Nanobody variants against the Bacillus anthracis protein BAMEG_4202

The target is BAMEG_4202, a small UPF0358 family protein from Bacillus anthracis. The site is mostly helical, with many acidic side chains alongside a few hydrophobic ones.

Target sequence: MASETVSNHQEKALALLQADAEKILRLIKVQMDHLTMPQCPLYEEVLDTQMFGLSREVDFAVRLGLIAEEQGKVMLGELERELSALHEAFTNKQQ

Starting nanobody: DVQLVESGGGLVQPGGSLRLSCAASGFDFSRYAMGWFRQAPGKEREFIGAINDRGTATWYAYSEKGRFTISRDNSKNTLYLQMNSLRPEDTAVYYCAAMERPSPVFSSVEYWGQGTLVTVSS

Predicted structure:
């Protein structure tokens, strides 16, 4: 009973975190797809705020034992790589 | 060598104010997000707040809203923490932190300072 309840929460927590990560990825992709259009001056703050929020959610889930620390690191690391690619794309566009 | 050197800590009375500084060297300060953490005796290190690389946005722990203000001066490679309305529970070692992006997660910090002690006591 308690073990099954913990397992259900672990699966749900991971799914919710993955859904939130996917929302951030979609925001990144929108920016990548619109590099040649007038830039929203707040796009970096929006992305930083979303990443900050996800980091808090991940930390909370790890501290509750709902996900492994490595699962959180992988998820955040994948988004970090996409953000770095976006930054590089903006830098190259300005050349 | 990367260095983050905090200063401005000391003894202050409850209700008082204190400004901490963190002088950075050995890396491109203007490309890093910066943050403040603290660790009270016998407690885990906790997040206070962060500021993005350009200094245009800040994020704070829920409990510090309205009392603490983070700022930075990229021309001086210096991070600041203005603390107002200090309470005894604010007594801690305060750490400057550098990270690639603003994050409340301890493990995402790339460089740490040595810390400066703040004591709030009558």
């Amino acid at each position: 009973m308690a073990s099954e309840t913990v397992s259900n929460h672990q699966e749900k927590a991971l799914a919710l975190l993955q859904a939130d990560a996917e929302k951030i990825l979609r925001l990144i992709k929108v920016q990548m797809d619109h590099l040649t259009m007038p830039q929203c001056p707040l796009y970096e703050e929006v992305l930083d705020t979303q990443m900050f929020g996800l980091s808090r959610e991940v930390d909370f889930a790890v501290r509750l034992g709902l996900i492994a620390e490595e699962q959180g690191k992988v998820m955040l690391g994948e988004l970090e790589r996409e953000l770095s690619a976006l930054h590089e794309a903006f830098t190259n566009k300005q050349q | 060598d990367v260095q983050l050197v905090e200063s401005g800590g000391g003894l202050v009375q409850p209700g008082g104010s204190l400004r901490l500084s963190c002088a950075a060297s050995g890396f491109d300060f203007s490309r890093y997000a910066m943050g403040w953490f603290r660790q009270a005796p016998g407690k885990e290190r906790e997040f206070i707040g962060a500021i993005n690389d350009r200094g245009t946005a800040t994020w704070y722990a829920y409990s510090e809203k309205g009392r603490f203000t983070i700022s930075r001066d990229n021309s001086k490679n210096t991070l600041y923490l203005q603390m107002n309305s200090l309470r005894p529970e604010d007594t801690a070692v305060y750490y400057c932190a550098a990270m690639e992006r603003p994050s409340p997660v301890f493990s995402s910090v790339e460089y740490w300072g040595q810390g400066t002690l703040v004591t709030v006591s009558s």

Every structure and binding effect described here is computed rather than measured. Residues are numbered sequentially along each chain, not by an antibody scheme. Each mutant is built on and compared with the template, meaning the best design so far.

Problem: What does R101W/S108G do in the nanobody's CDR3 loop?

Solution: The pair is predicted to bind worse. In the template, Arg101 only grazes target Glu80, and Ser108 has no lasting contact. The mutant cannot be placed reliably on the target, so its contacts are unknown and neither substitution can be singled out.

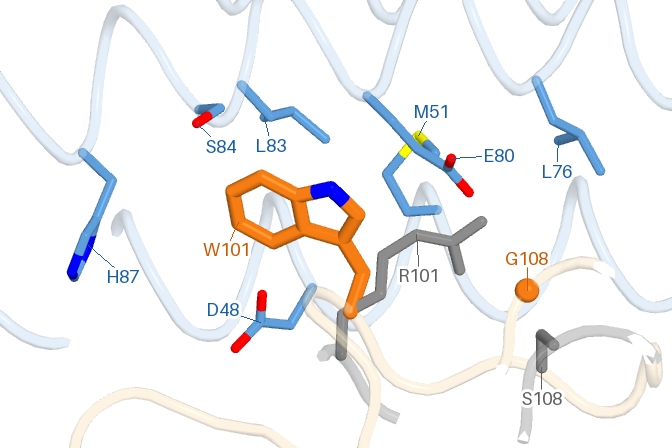
R101W/S108G near target Met51 and Glu80, with old side chains in gray, new ones in orange and target residues in blue. Dashes in these pictures mark polar contacts in a single prediction; some don't hold up in repeat predictions, and the text doesn't count them.

Problem: How does R101W fare alone?

Solution: It is expected to reduce affinity, even with Ser108 intact. A bulky, neutral ring replaces the flexible positive charge near target Glu80, and no dependable binding geometry emerges.

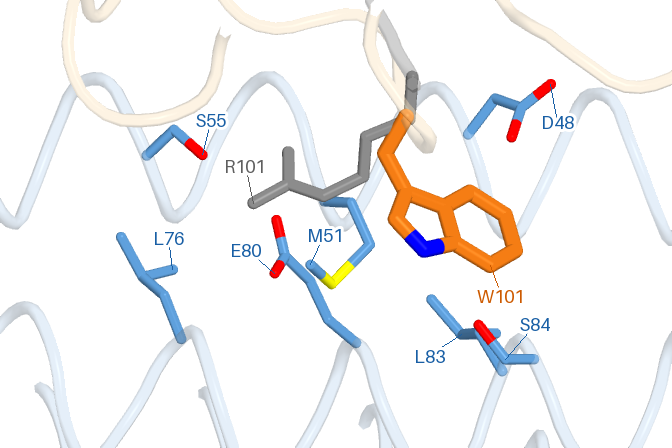
R101W with target Met51, Leu76 and Glu80.

Problem: What happens with N52V, in CDR2?

Solution: This mutant is predicted to bind more weakly. Binder Asn52 brushes target Glu45, while the valine's placement is uncertain. A polar amide may suit these acidic surroundings better than a branched hydrocarbon.

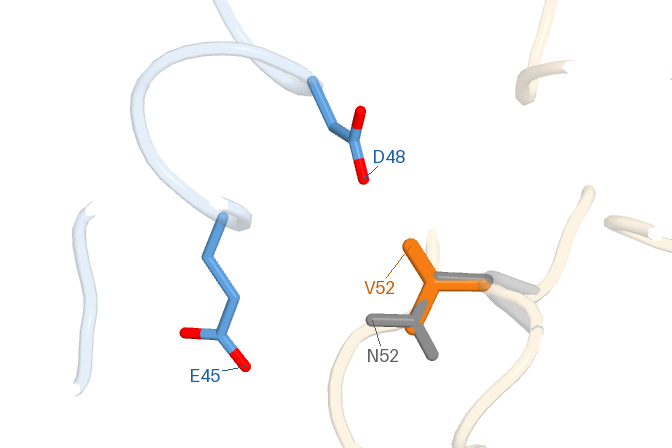
N52V overlaid on the template's pose, beside target Glu45 and Asp48.

Problem: What is the effect of R101Y in CDR3?

Solution: On this template, tyrosine is predicted to be harmful. The modelled complex is unreliable, and losing the arginine's faint contact with target Glu80 does little to explain why.

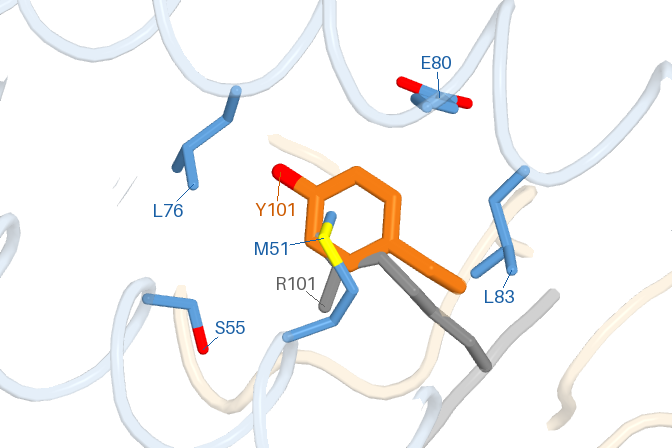
R101Y with target Met51, Ser55 and Glu80.

Problem: How does CDR2 respond to R54N?

Solution: The substitution is expected to reduce affinity. Binder Arg54 forms a salt bridge with target Glu44, which the shorter, neutral asparagine cannot reproduce. That loss is a likely cause, although the mutant gives no trustworthy structure to inspect.

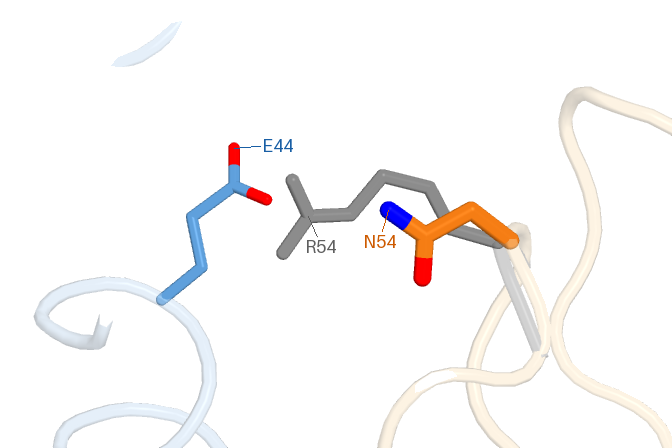
R54N overlaid on the template's pose, beside target Glu44.

Problem: What comes of W59F/P104D, which changes both CDR2 and CDR3?

Solution: The double mutant is predicted to bind worse, and its orientation is unresolved. Binder Trp59 lies against target Asp48 and Phe52 and hydrogen-bonds to Thr49, while binder Pro104 rests on target Phe52 and Ser55. Phenylalanine lacks tryptophan's hydrogen-bond donor, and aspartate brings a charge to a largely nonpolar contact. Either could be responsible.

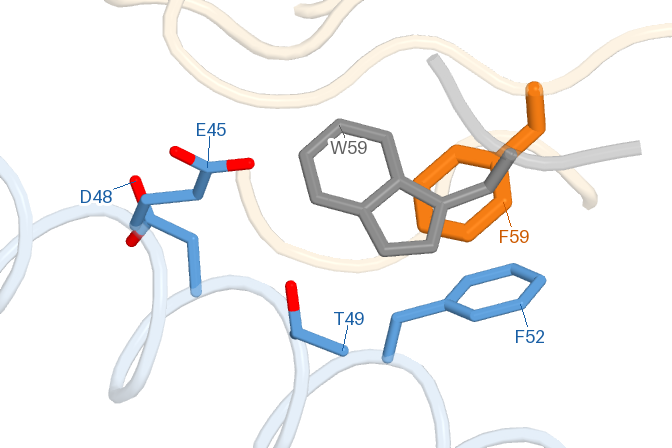
W59F with target Asp48, Thr49 and Phe52.

Problem: What does the charge reversal D53R do in CDR2?

Solution: It is predicted to bind far more tightly. Binder Asp53 has no stable partner, whereas Arg53 forms a salt bridge with target Glu44. The substitution probably both removes repulsion from an acidic surface and adds attraction. This mutant becomes the template.

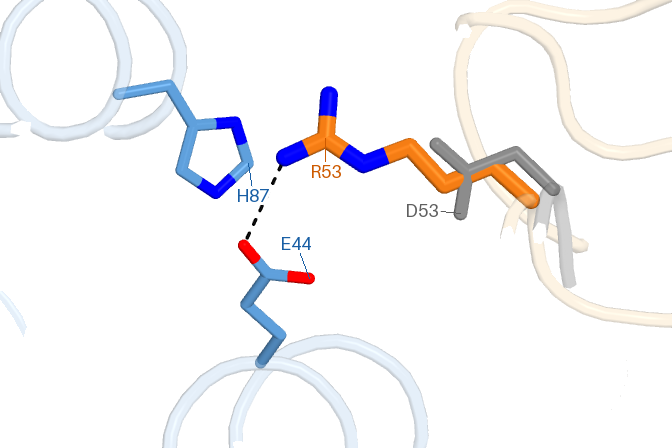
D53R with target Glu44 and His87.

Problem: How does P102L, in CDR3, compare with the new template?

Solution: It is predicted to bind much worse. Binder Pro102 sits against target Asp48, and the leucine mutant finds no convincing fit. Proline restricts the backbone, so it may hold a loop shape that leucine cannot.

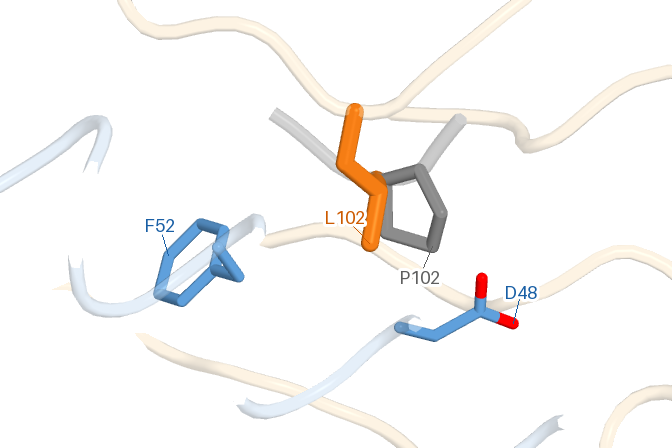
P102L with target Asp48 and Phe52.

Problem: What about R101P, one position earlier?

Solution: Proline here is expected to reduce affinity sharply. In the D53R template, binder Arg101 presses against target Met51 and Glu80, forms a salt bridge with the latter and hydrogen-bonds to target Ser55. The mutant's placement is uncertain, but proline has neither the reach nor the polar groups for that role, and it may also distort the loop.

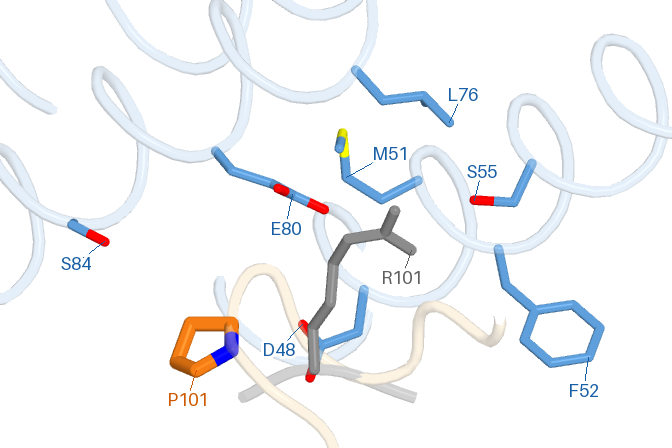
R101P overlaid on the template's pose, with target Met51, Ser55 and Glu80.

Problem: What happens when P102K adds a positive charge to CDR3?

Solution: The mutant is predicted to bind far more weakly. Lysine might seem a natural partner for target Asp48, which the proline touches, yet no reliable complex results. The proline's shape appears to matter more than a complementary charge.

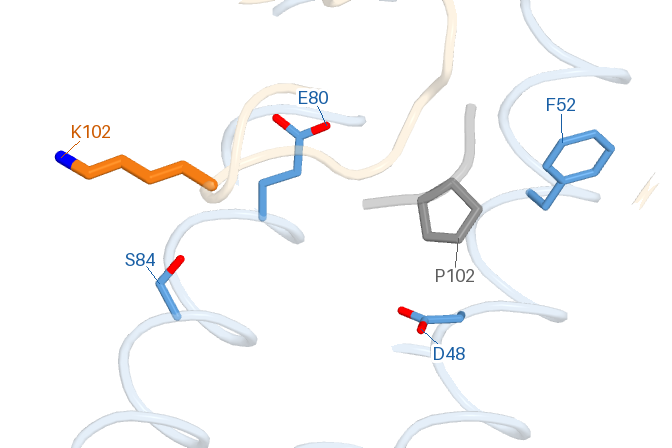
P102K overlaid on the template's pose, with target Asp48 and Glu80.

Problem: How does P104F, also in CDR3, affect binding?

Solution: It is predicted to be harmful. Phenylalanine keeps the proline's contacts with target Phe52, Ser55 and Arg56, reaches Asp59 and adds a backbone hydrogen bond to Ser55. Elsewhere, binder Arg31 engages target His87, and binder Arg101 gains a salt bridge to target Asp48. However, binder Ala57 leaves target Glu45, and binder Tyr62 loses its hydrogen bond to target Arg56. The larger ring may shift the whole interface, though the contacts alone do not explain the result.

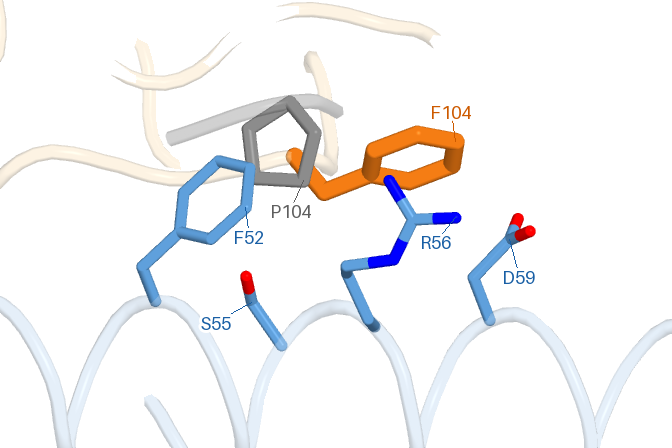
P104F with target Phe52, Ser55, Arg56 and Asp59.

Problem: What does R54L/V105K do across CDR2 and CDR3?

Solution: This pair is expected to reduce affinity greatly, and it yields no credible binding mode. Leucine cannot keep the salt bridge from binder Arg54 to target Glu44, or its hydrogen bond to the backbone of target Pro41. Binder Val105 only skims target Ser55 and Asp59. The arginine's loss is a plausible cause, given R54N, but the lysine may contribute.

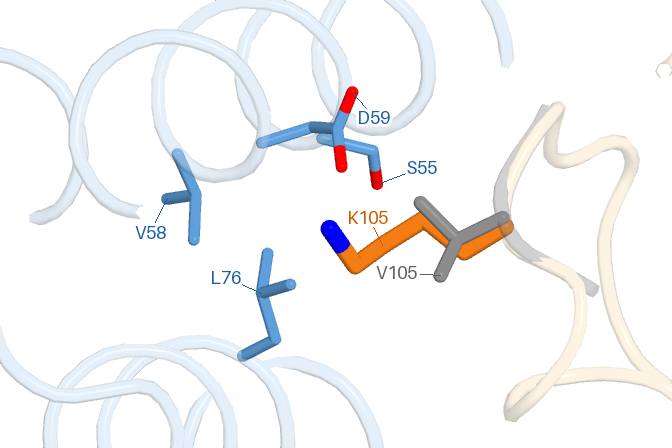
V105K overlaid on the template's pose, with target Ser55, Val58 and Asp59.

Problem: How does CDR3 take a negative charge, as in P102D?

Solution: Aspartate is predicted to be very harmful. The mutant has no well-defined position, and its new carboxylate could repel target Asp48, the proline's partner. Since hydrophobic, positive and negative replacements all fare badly, losing the proline is the simpler explanation.

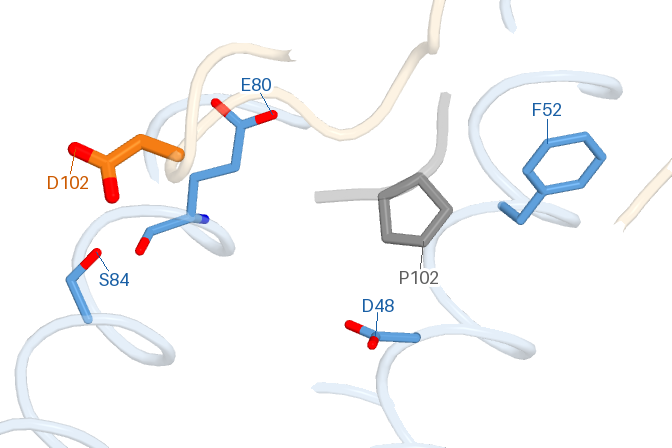
P102D overlaid on the template's pose, with target Asp48 and Phe52.

Problem: What follows from R53N in CDR2?

Solution: The mutant is predicted to bind worse. The salt bridge from binder Arg53 to target Glu44 disappears, and asparagine finds no steady partner. This suggests that arginine contributes something of its own, beyond removing the original aspartate.

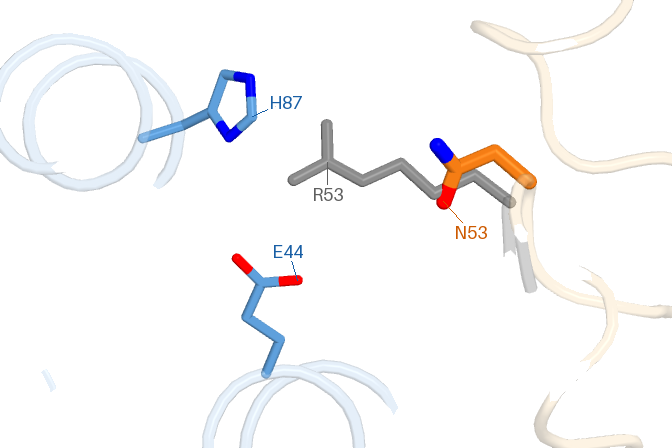
R53N with target Glu44 and His87.

Problem: What does R101Y do on the template carrying D53R?

Solution: Here it is expected to enhance affinity. Tyr101 gives up the arginine's salt bridge and its bond to target Ser55, but stays against target Met51 and Glu80 and hydrogen-bonds to the latter. New hydrogen bonds join binder Asn52 to target Asp48 and binder Ser103 to target Ser55, while binder Tyr60 and Tyr62 let go of target Arg56.

The same substitution is predicted to harm the starting design, so Arg53 may settle the nanobody in a position where the ring fits. D53R/R101Y becomes the template.

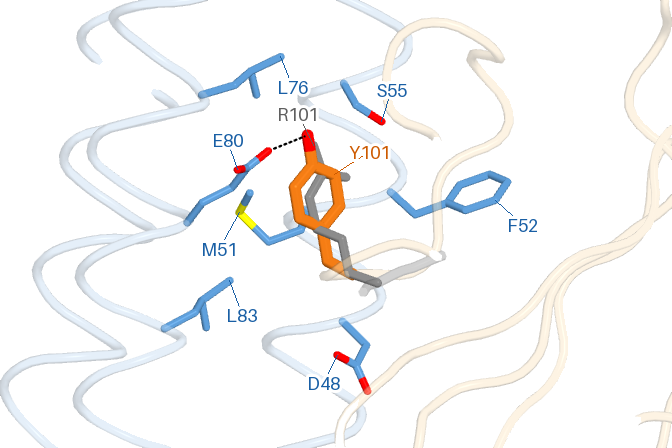
R101Y with target Asp48, Met51, Ser55 and Glu80.

Problem: What is the effect of R54K/T56F in CDR2?

Solution: The pair is predicted to be harmless, leaving affinity about the same. Lys54 preserves the arginine's packing and salt bridge with target Glu44 and adds a hydrogen bond to target Gln39. Where binder Thr56 just reaches target Glu45, phenylalanine covers target Pro41, Glu44 and Glu45. The extra contact brings no clear predicted gain, so the template stays.

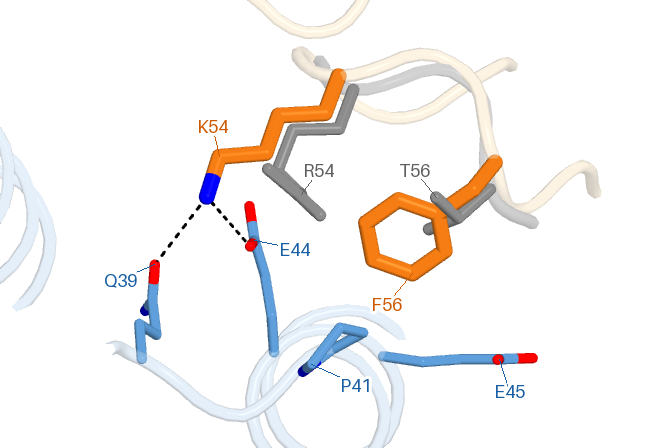
R54K/T56F with target Gln39, Pro41, Glu44 and Glu45.

Problem: How does E100R/F106A, in CDR3, fare?

Solution: It is predicted to bind better, and both substitutions are kept. Binder Glu100 lies at the fringe of target Glu80 and Ser84, whereas Arg100 settles against Glu80. Neither Phe106 nor Ala106 in the binder makes steady contact. Relief of charge repulsion is a reasonable explanation, but the substitutions are not tested separately, and alanine could act through loop shape.

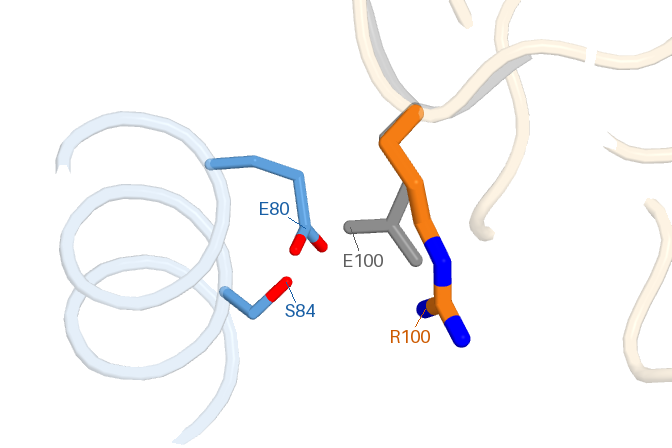
E100R with target Glu80 and Ser84.

The best design overall is D53R/E100R/R101Y/F106A, which has a confidently modelled interface and is predicted to bind far more tightly than the start.

Final sequence: DVQLVESGGGLVQPGGSLRLSCAASGFDFSRYAMGWFRQAPGKEREFIGAINRRGTATWYAYSEKGRFTISRDNSKNTLYLQMNSLRPEDTAVYYCAAMRYPSPVASSVEYWGQGTLVTVSS

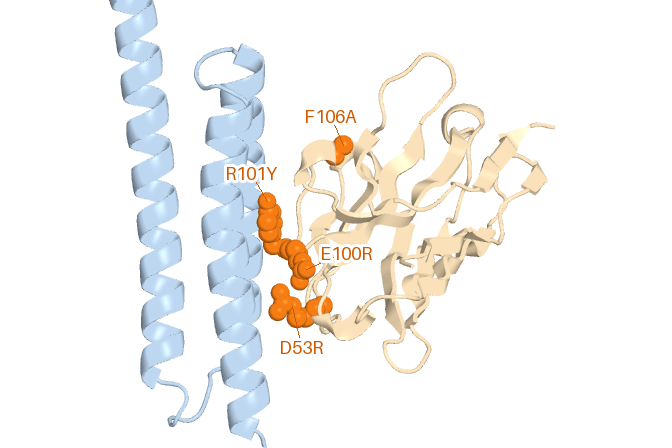
The final complex, with the target in pale blue, the binder in pale orange and side chains that differ from the start as orange spheres.

For this target, the predictions favor positive side chains facing the acidic surface. Binder Arg54 pairs with target Glu44, and lysine is tolerated there, at least alongside T56F. Arginine is preferred at binder position 53, although its modelled partner shifts from target Glu44 to His87 in the final complex. Binder Arg100 meets target Glu80, and binder Arg31, which is never varied, pairs with target Glu88.

They also favor rings against the hydrophobic patch. Binder Phe47, Trp59 and Pro104 gather around target Phe52, and binder Pro102 rests on nearby target Asp48. Tyrosine at binder position 101 suits target Met51 and Glu80, but is preferred to arginine only on the template carrying Arg53. The binder's small polar residues Asn52, Thr56 and Ser103 supply hydrogen bonds.

The predictions argue against replacing binder Pro102, even with a complementary charge, and against a neutral side chain at position 54 or a neutral or acidic one at 53. They also disfavor valine at 52, phenylalanine at 104, and proline or tryptophan at 101, though tryptophan is tested only on the starting design.